# A minibinder on the helical face of a Clostridium methyltransferase

The surface covered by the binder centred on one helix of the target, a methylated-DNA--protein-cysteine methyltransferase from Clostridium. That helix presented a largely nonpolar strip, running from two isoleucines past a leucine and a threonine to a methionine, with charged and polar side chains along its borders. The binder was a helical miniprotein of 69 residues. All structures and outcomes here were predicted by a model, and none has been tested experimentally.

Target sequence: MYYYDFLESPLGLVKITASESALVSLSLITQADIIATPNIITDLCKTQLNEYFMNQRREFTLPLELNGTKFQKSVWNELLKIPYGKTASYKDVAVSLGNPNASRAVGGAVNKNPLFIVVPCHRVIGSNGALVGFALGIDKKTYLLDIEKNHPGK

Starting binder: MSEELKAAVFKENRIIDELKLNELKKVKGKSKKERAEALKKVRRVVKARKKKFLEKVKDDPEAVRIFAN

Predicted starting complex, target first:
């Protein structure tokens, strides 16, 4: 059974989907498409995302349910290691997985990330620093990178 | 909003988050019914705590907004 809530954010309206015990998905929508049925996980997520956008949070403590292939989950778990305000290339991620030739496949998995921001796909960039591919669009990737750059850890 | 009030709001949010996270840890592995009851109870406790804190900050609309959401 899934629970739902919505958050107004600088990126737009965020739909939050949770199981009884873990965050399952985040998506951007134009308007609410279901009546909110919040739970403890959606409540936690709203608070932590609000704090992130207010530059008061750099790490998330939400329990996550990552649904995908074994390869996708391995990629998403590597993304979780990229610190706030830092970036990694698609190749860096592929090397970390033990498959340096998998950069394109990594890009595919990054694009399928179910939990933007919380699993920090926006922190993965091209080897030359180019902003390539982002499920939410390059303008939103730039926005997220800019807020993290302007509020580095102390 | 003053920096002291802002800090107090975020501290209260952290305390509330820890109550929720601790209960989620405690109920891991319990039956579906036991988990649902425990999580409903902590939401009620948290709601009462939020109501009490909101009375302290009700005169600052920005503090109310960032605390509640």
């Amino acid at each position: 059974m899934y629970y739902y809530d919505f958050l107004e954010s600088p990126l737009g309206l965020v739909k939050i989907t949770a199981s009884e015990s873990a965050l399952v998905s985040l998506s951007l929508i134009t308007q609410a498409d279901i009546i909110a049925t919040p739970n403890i996980i959606t409540d936690l997520c709203k608070t932590q995302l609000n704090e992130y956008f207010m530059n008061q949070r750099r790490e998330f403590t939400l329990p996550l349910e990552l649904n995908g292939t074994k390869f996708q989950k391995s990629v998403w778990n590597e993304l979780l290691k990229i610190p706030y305000g830092k970036t990694a290339s698609y190749k860096d991620v592929a090397v970390s997985l033990g498959n340096p030739n998998a950069s394109r496949a990594v890009g595919g998995a990054v694009n399928k990330n179910p939990l933007f921001i919380v699993v920090p796909c926006h922190r993965v960039i091209g080897s030359n620093g180019a902003l390539v591919g982002f499920a939410l669009g390059i303008d939103k990737k730039t926005y997220l990178l800019d807020i993290e750059k302007n509020h580095p850890g102390k | 909003m003053s920096e002291e009030l802002k800090a107090a709001v975020f501290k209260e949010n952290r305390i509330i988050d820890e109550l929720k996270l601790n209960e989620l840890k405690k109920v891991k592995g319990k039956s579906k019914k036991e988990r649902a009851e425990a999580l409903k109870k902590v939401r009620r406790v948290v709601k009462a705590r939020k109501k009490k804190f909101l009375e302290k900050v009700k005169d600052d609309p920005e503090a109310v907004r960032i605390f509640a959401n």

Binder helix 1 initially lay along the strip, with F10 near the target's M54, N13 on T47, D17 and L21 on L44, and K20 and L24 on I40. From binder helix 2, R35 and R43 formed salt bridges with the target's E20 and D43. Each trial changed the best binder so far, called the parent, and was compared with it.

## Helix 1 near the target's E51 and R57

Trial 1 made the change D17R, and the variant was predicted to bind much more weakly. In the parent, D17 had rested against the target's L44 and formed a salt bridge with R57, although it also lay near the like-charged E51. With arginine there, the model could not place the binder with confidence. A long, positive side chain probably both crowded the site and repelled R57.

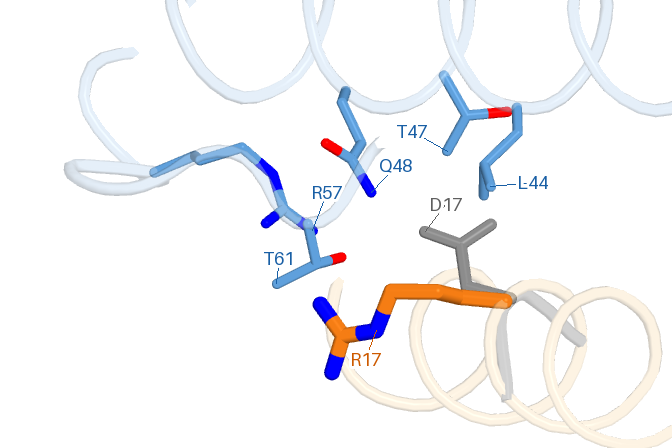
D17R beside the target's L44, T47, Q48, R57 and T61, with the old side chain in gray, the new one in orange and target residues in blue. The close-ups each come from a single predicted structure, whose polar contacts are dashed; some don't hold up in repeat predictions, and the text doesn't count them.

In trial 2, F10Y gave weaker predicted binding. The binder's F10, on helix 1, had packed against the target's E51, M54 and Q56. Tyrosine kept E51 and Q56 but lost M54, the one nonpolar partner of the three. The added hydroxyl may have made the ring harder to seat there.

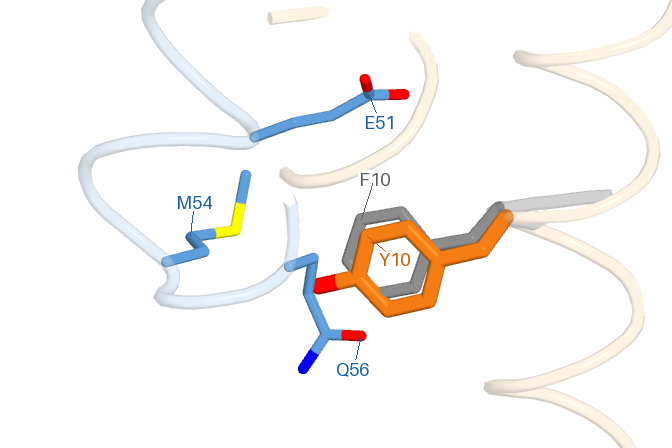
F10Y with the target's E51, M54 and Q56.

Trial 3 tried F10K, which was predicted to bind far more weakly. The phenylalanine's packing was gone, and no reliable binding mode emerged. Lysine might in principle have paired with the target's E51, but a flexible, charged chain was apparently a poor substitute for the ring beside M54. The starting design remained the parent.

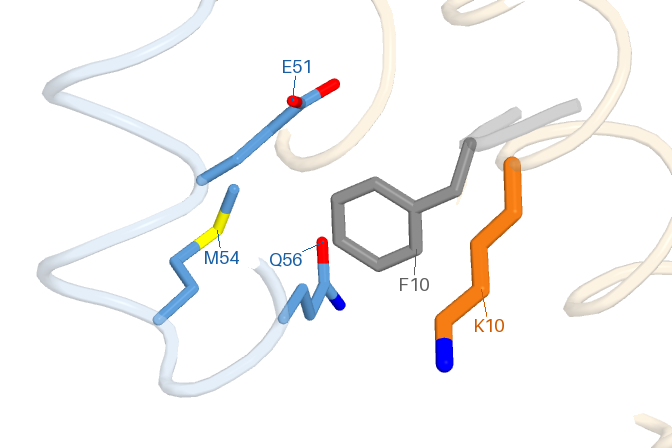
F10K shown against target residues E51, M54 and Q56.

## Around the target's I40 and E20

The change in trial 4 was R35E, on binder helix 2, and predicted binding weakened. Arginine had formed a salt bridge with the target's E20, whereas glutamate only grazed E20 and S21. Replacing an attraction with two neighbouring negative charges was the likely cost.

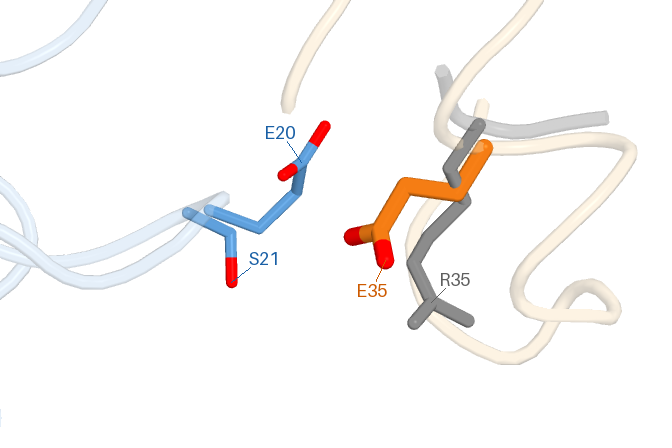
R35E near the target's E20 and S21.

With K20M, in trial 5, the binder was predicted to bind more tightly. Methionine packed from helix 1 onto the same target residues as lysine had, I40 and L44. It is similarly long and flexible but uncharged, which plausibly suited these greasy partners better. Nearby, the binder's L24 gained contact with the target's S21, and its R43 with the target's P38. This variant became the parent.

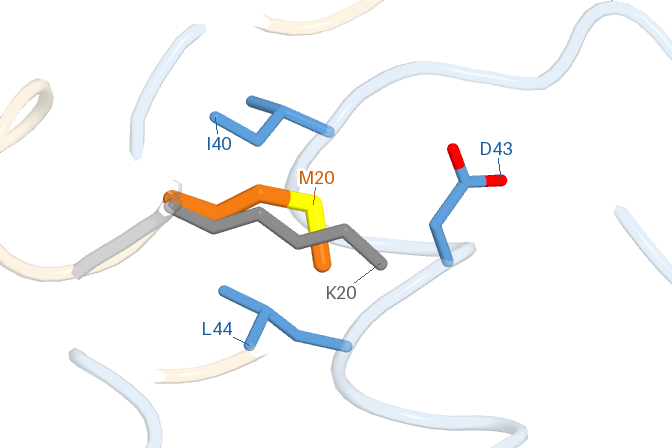
K20M with the target's I40, D43 and L44.

Trial 6 introduced L24F one helical turn further along, and predicted binding fell sharply. Leucine had nestled against the target's S21, I40 and I41, but the phenylalanine variant had no dependable docked position. Both residues are hydrophobic, so the trouble was probably shape: a broad, rigid ring may not have fitted the space that held leucine.

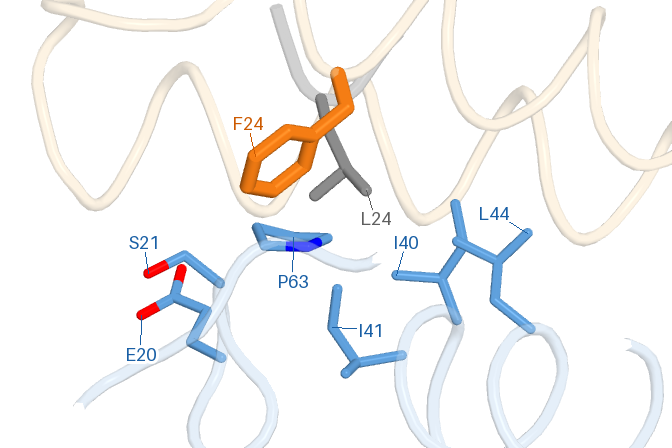
L24F among the target's E20, S21, I40, I41, L44 and P63.

## The middle of helix 1

Trial 7 tested D17S, which was predicted to bind more weakly than the parent. Serine gave up the salt bridge to the target's R57 and only brushed L44, T47, Q48 and E51. The effects spread along the binder: F10 left the target's M54, and R14 lost both a salt bridge to E51 and a hydrogen bond to the backbone of Q56. New packing by binder residues V9, N13 and R43 evidently did not compensate.

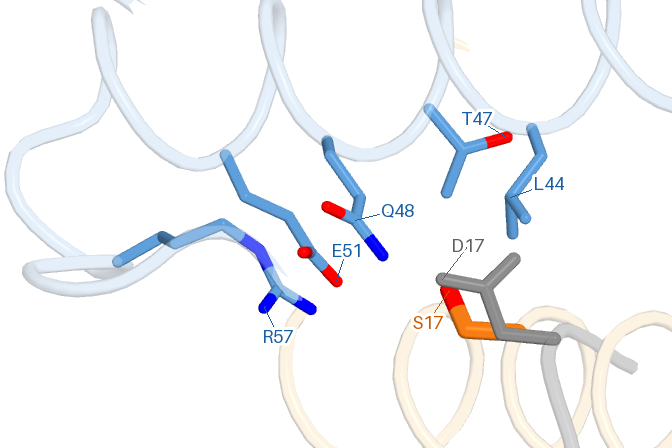
D17S with the target's L44, T47, Q48, E51 and R57.

For I16L, in trial 8, the prediction was tighter binding. Neither side chain made steady contact with the target, so the interface did not explain the gain. Leucine generally suits a helix better than the β-branched isoleucine and may have steadied helix 1. The change was carried forward.

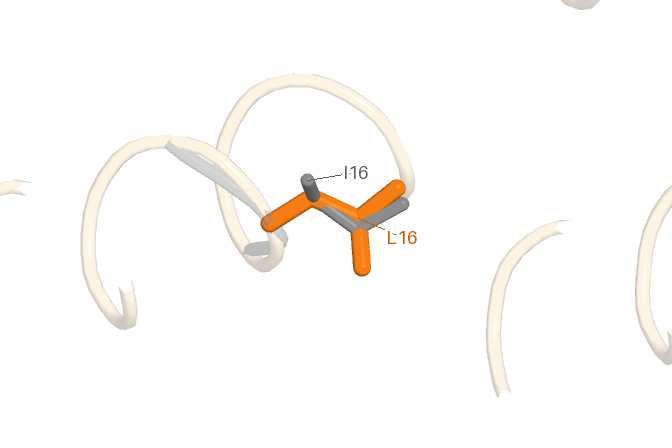
I16L on the binder, with no target residue close enough to be drawn.

In trial 9, D17A was predicted to bind much more weakly. Alanine removed the aspartate's salt bridge to the target's R57 and shortened the side chain facing L44, and the binder's placement became uncertain. Together with the arginine and serine results, this suggested that the aspartate helped to position helix 1, given the neighbours it had at this stage.

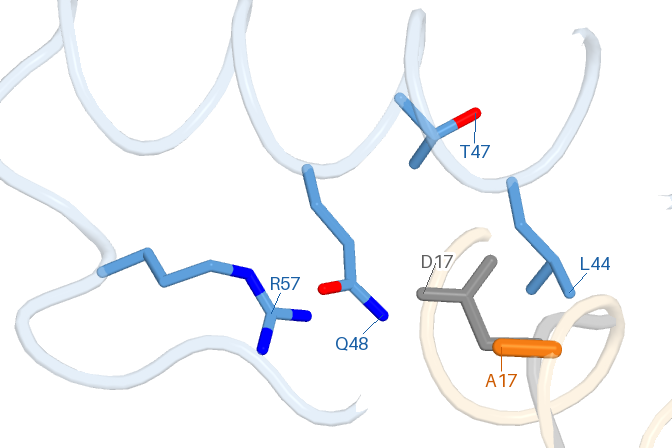
D17A, with the variant laid onto the parent's pose, near the target's L44, T47, Q48 and R57.

Trial 10 brought in N13F, and the variant was predicted to bind more tightly. Asparagine had touched only the target's T47, while phenylalanine spread across T47, N50, E51 and M54. A flat ring can cover a methionine and the carbon portions of polar side chains together, which probably accounted for the gain. Among the binder's other adjustments, V9 reached the target's M54, M20 reached D43, and D17 came off L44. This design took over as the parent.

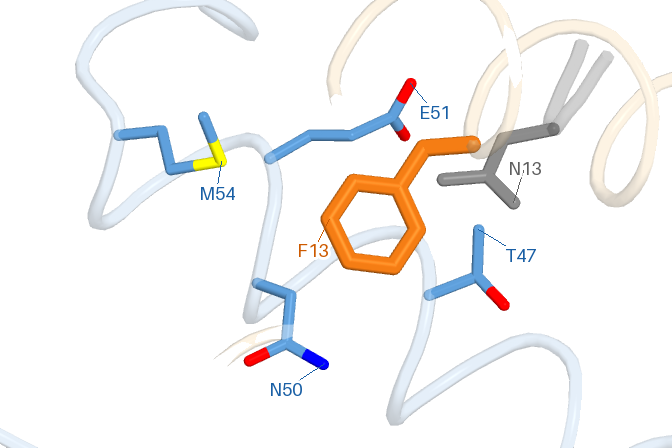
N13F with the target's T47, N50, E51 and M54.

## Helix 2 and the contact face of helix 1

V57I, the change in trial 11, left predicted binding essentially unchanged. This position on binder helix 2 had no lasting contact with the target as either valine or isoleucine. Elsewhere, the binder's terminal N69 traded a backbone hydrogen bond with the target's K46 for a hydrogen bond to N50, and the binder's V9 slipped off M54. The parent was kept.

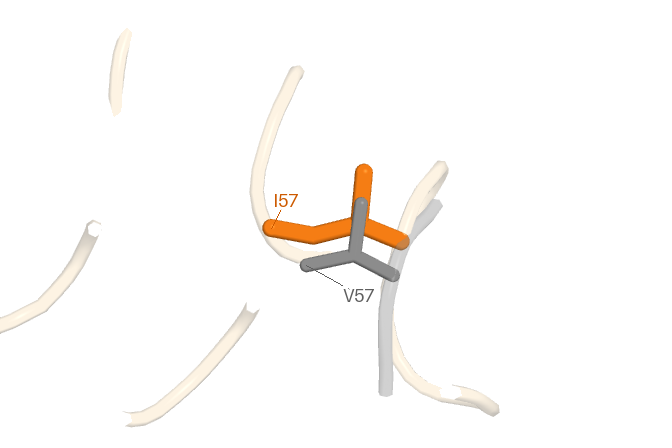
V57I on the binder, with no target residue near enough to be shown.

Trial 12 made the change F13A, for which much weaker binding was predicted. Of the ring's partners on the target, alanine kept only E51 and lost T47, N50 and M54. The binder's D17 settled onto the target's L44 and T47 without making up the loss. With phenylalanine ahead of both asparagine and alanine, broad coverage of this patch appeared to be what mattered.

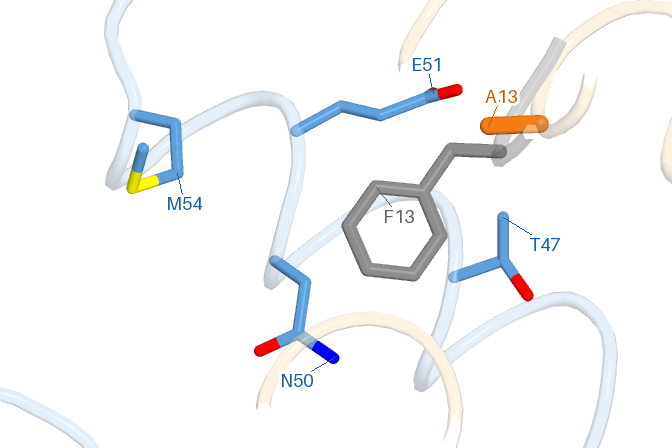
F13A facing the target's T47, N50, E51 and M54.

Trial 13 combined K40R and K47L on binder helix 2, and the pair was predicted to bind about as tightly as the parent. Position 40 stayed clear of the target, and L47 came just within reach of the target's D43, where lysine had made no steady contact. The binder's R43 added packing on the target's P38 and D43, with no evident benefit. Neither change was retained.

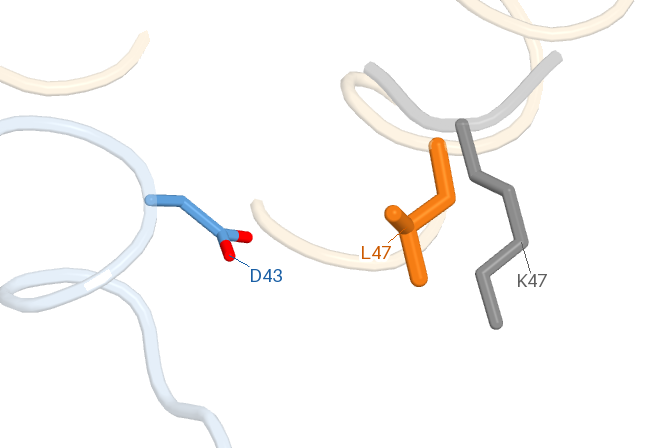
K47L near the target's D43.

In trial 14, L21A made little difference to predicted binding. Leucine had packed from helix 1 onto the target's L44 and T61, and alanine made no steady contact at all. That packing therefore seemed dispensable, perhaps because the binder's M20 and L24 already covered the nearby nonpolar surface. The parent kept its leucine.

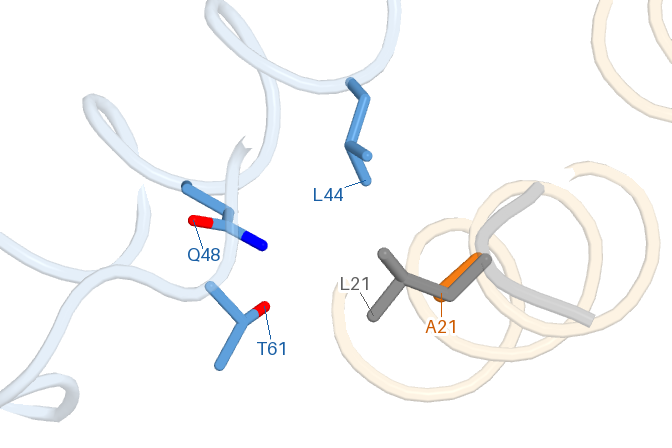
L21A with the target's L44, Q48 and T61.

## The two ends of the site

Trial 15 paired F10Q with L24G, and the variant was predicted to bind far more weakly. The binder's F10 had by now been packing only on the target's Q56, and glutamine hydrogen-bonded to that residue's backbone instead. Glycine at position 24 lost the target's I41 and scarcely reached I40. The binder shifted, pulling its F13 off T47 and N50 and its V9 off M54, while helix 2 gained contacts with the target's N39 and I40. Losing the leucine for a helix-destabilising glycine was a plausible cause, but the two changes were not separated.

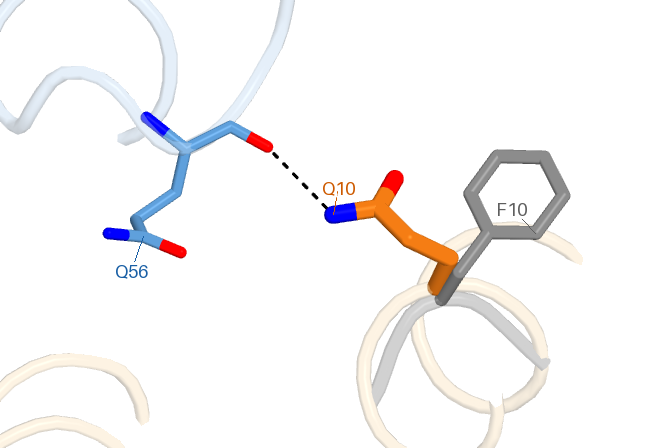
F10Q beside the target's Q56, with the old binder laid onto the new pose.

F10A and D17A came together in trial 16, and the variant was predicted to bind more tightly. A10 still touched the target's Q56, as the ring had. A17 packed on the target's T47, giving up the aspartate's hydrogen bond to Q48 and salt bridge to R57 but also removing a negative charge near E51. The binder's R14 gained a hydrogen bond to the backbone of Q56 and its M20 reached T47, while L21 left the target's L44.

D17A alone had been strongly unfavourable in trial 9, before the binder had F13. With that ring anchoring helix 1, two small side chains may have let the helix settle better. Neither change was tested alone in this parent, so the credit belonged to the pair, and both were carried forward.

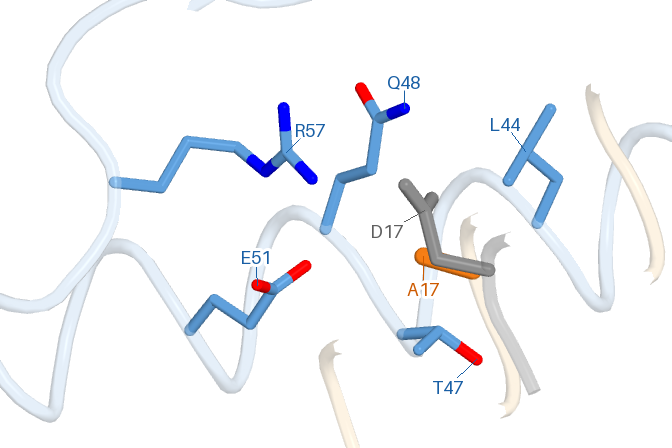
D17A with the target's L44, T47, Q48, E51 and R57.

Trial 17 tested R35Y, and predicted binding was much weaker. In this parent, R35 only skimmed the target's E20 and S21, and the salt bridge to E20 came from the binder's K32. Even so, the tyrosine variant could not be docked with confidence. Such slight contacts did not explain so large a loss, though positive charge near the acidic E20 may still have mattered.

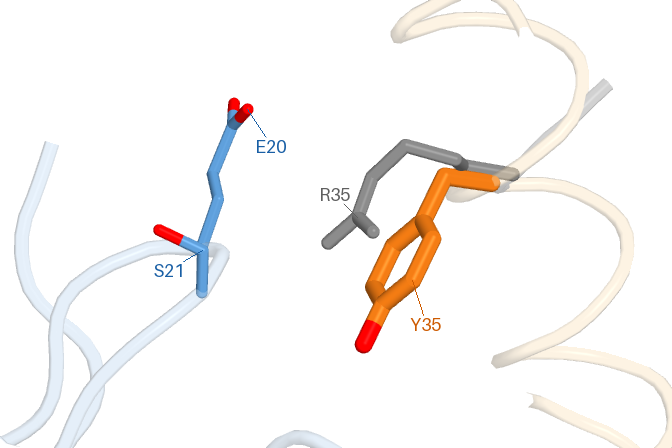
R35Y, with the variant laid onto the parent's pose, near the target's E20 and S21.

## What the target's surface favours

The best design was that of trial 16, carrying F10A, N13F, I16L, D17A and K20M. It was predicted to bind much more tightly than the starting binder, with a confidently modelled interface.

Final binder: MSEELKAAVAKEFRILAELMLNELKKVKGKSKKERAEALKKVRRVVKARKKKFLEKVKDDPEAVRIFAN

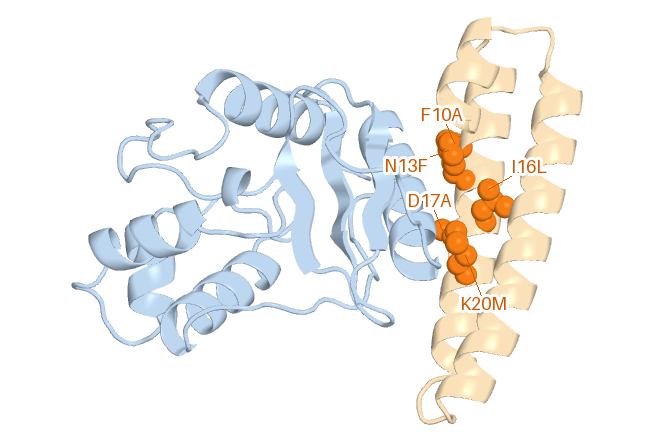
The final complex, with the target in pale blue, the binder in pale orange and the side chains that differ from the start as orange spheres.

The predictions favoured a helix with nonpolar anchors at both ends of the target's strip. Binder position 13 did best with an aromatic ring over the target's T47, N50, E51 and M54. Position 20 preferred a flexible, uncharged methionine over I40 and L44, and position 24 suited leucine against I40 and I41. Once these were in place, alanines at binder positions 10 and 17 were favoured as a pair, although position 17 had earlier depended on aspartate. Leucine was preferred at position 16, away from the interface, and the packing of L21 was optional.

Around this core, the best model placed positive binder residues opposite the target's acids: R14 at E51, K32 at E20 and R43 at D43. The predictions argued against shrinking binder position 13, putting a ring at 24, or replacing R35 with glutamate or tyrosine. In the designs where they were tried, tyrosine or lysine at position 10, arginine at 17 facing the target's R57, and the combination of F10Q with L24G were also disfavoured.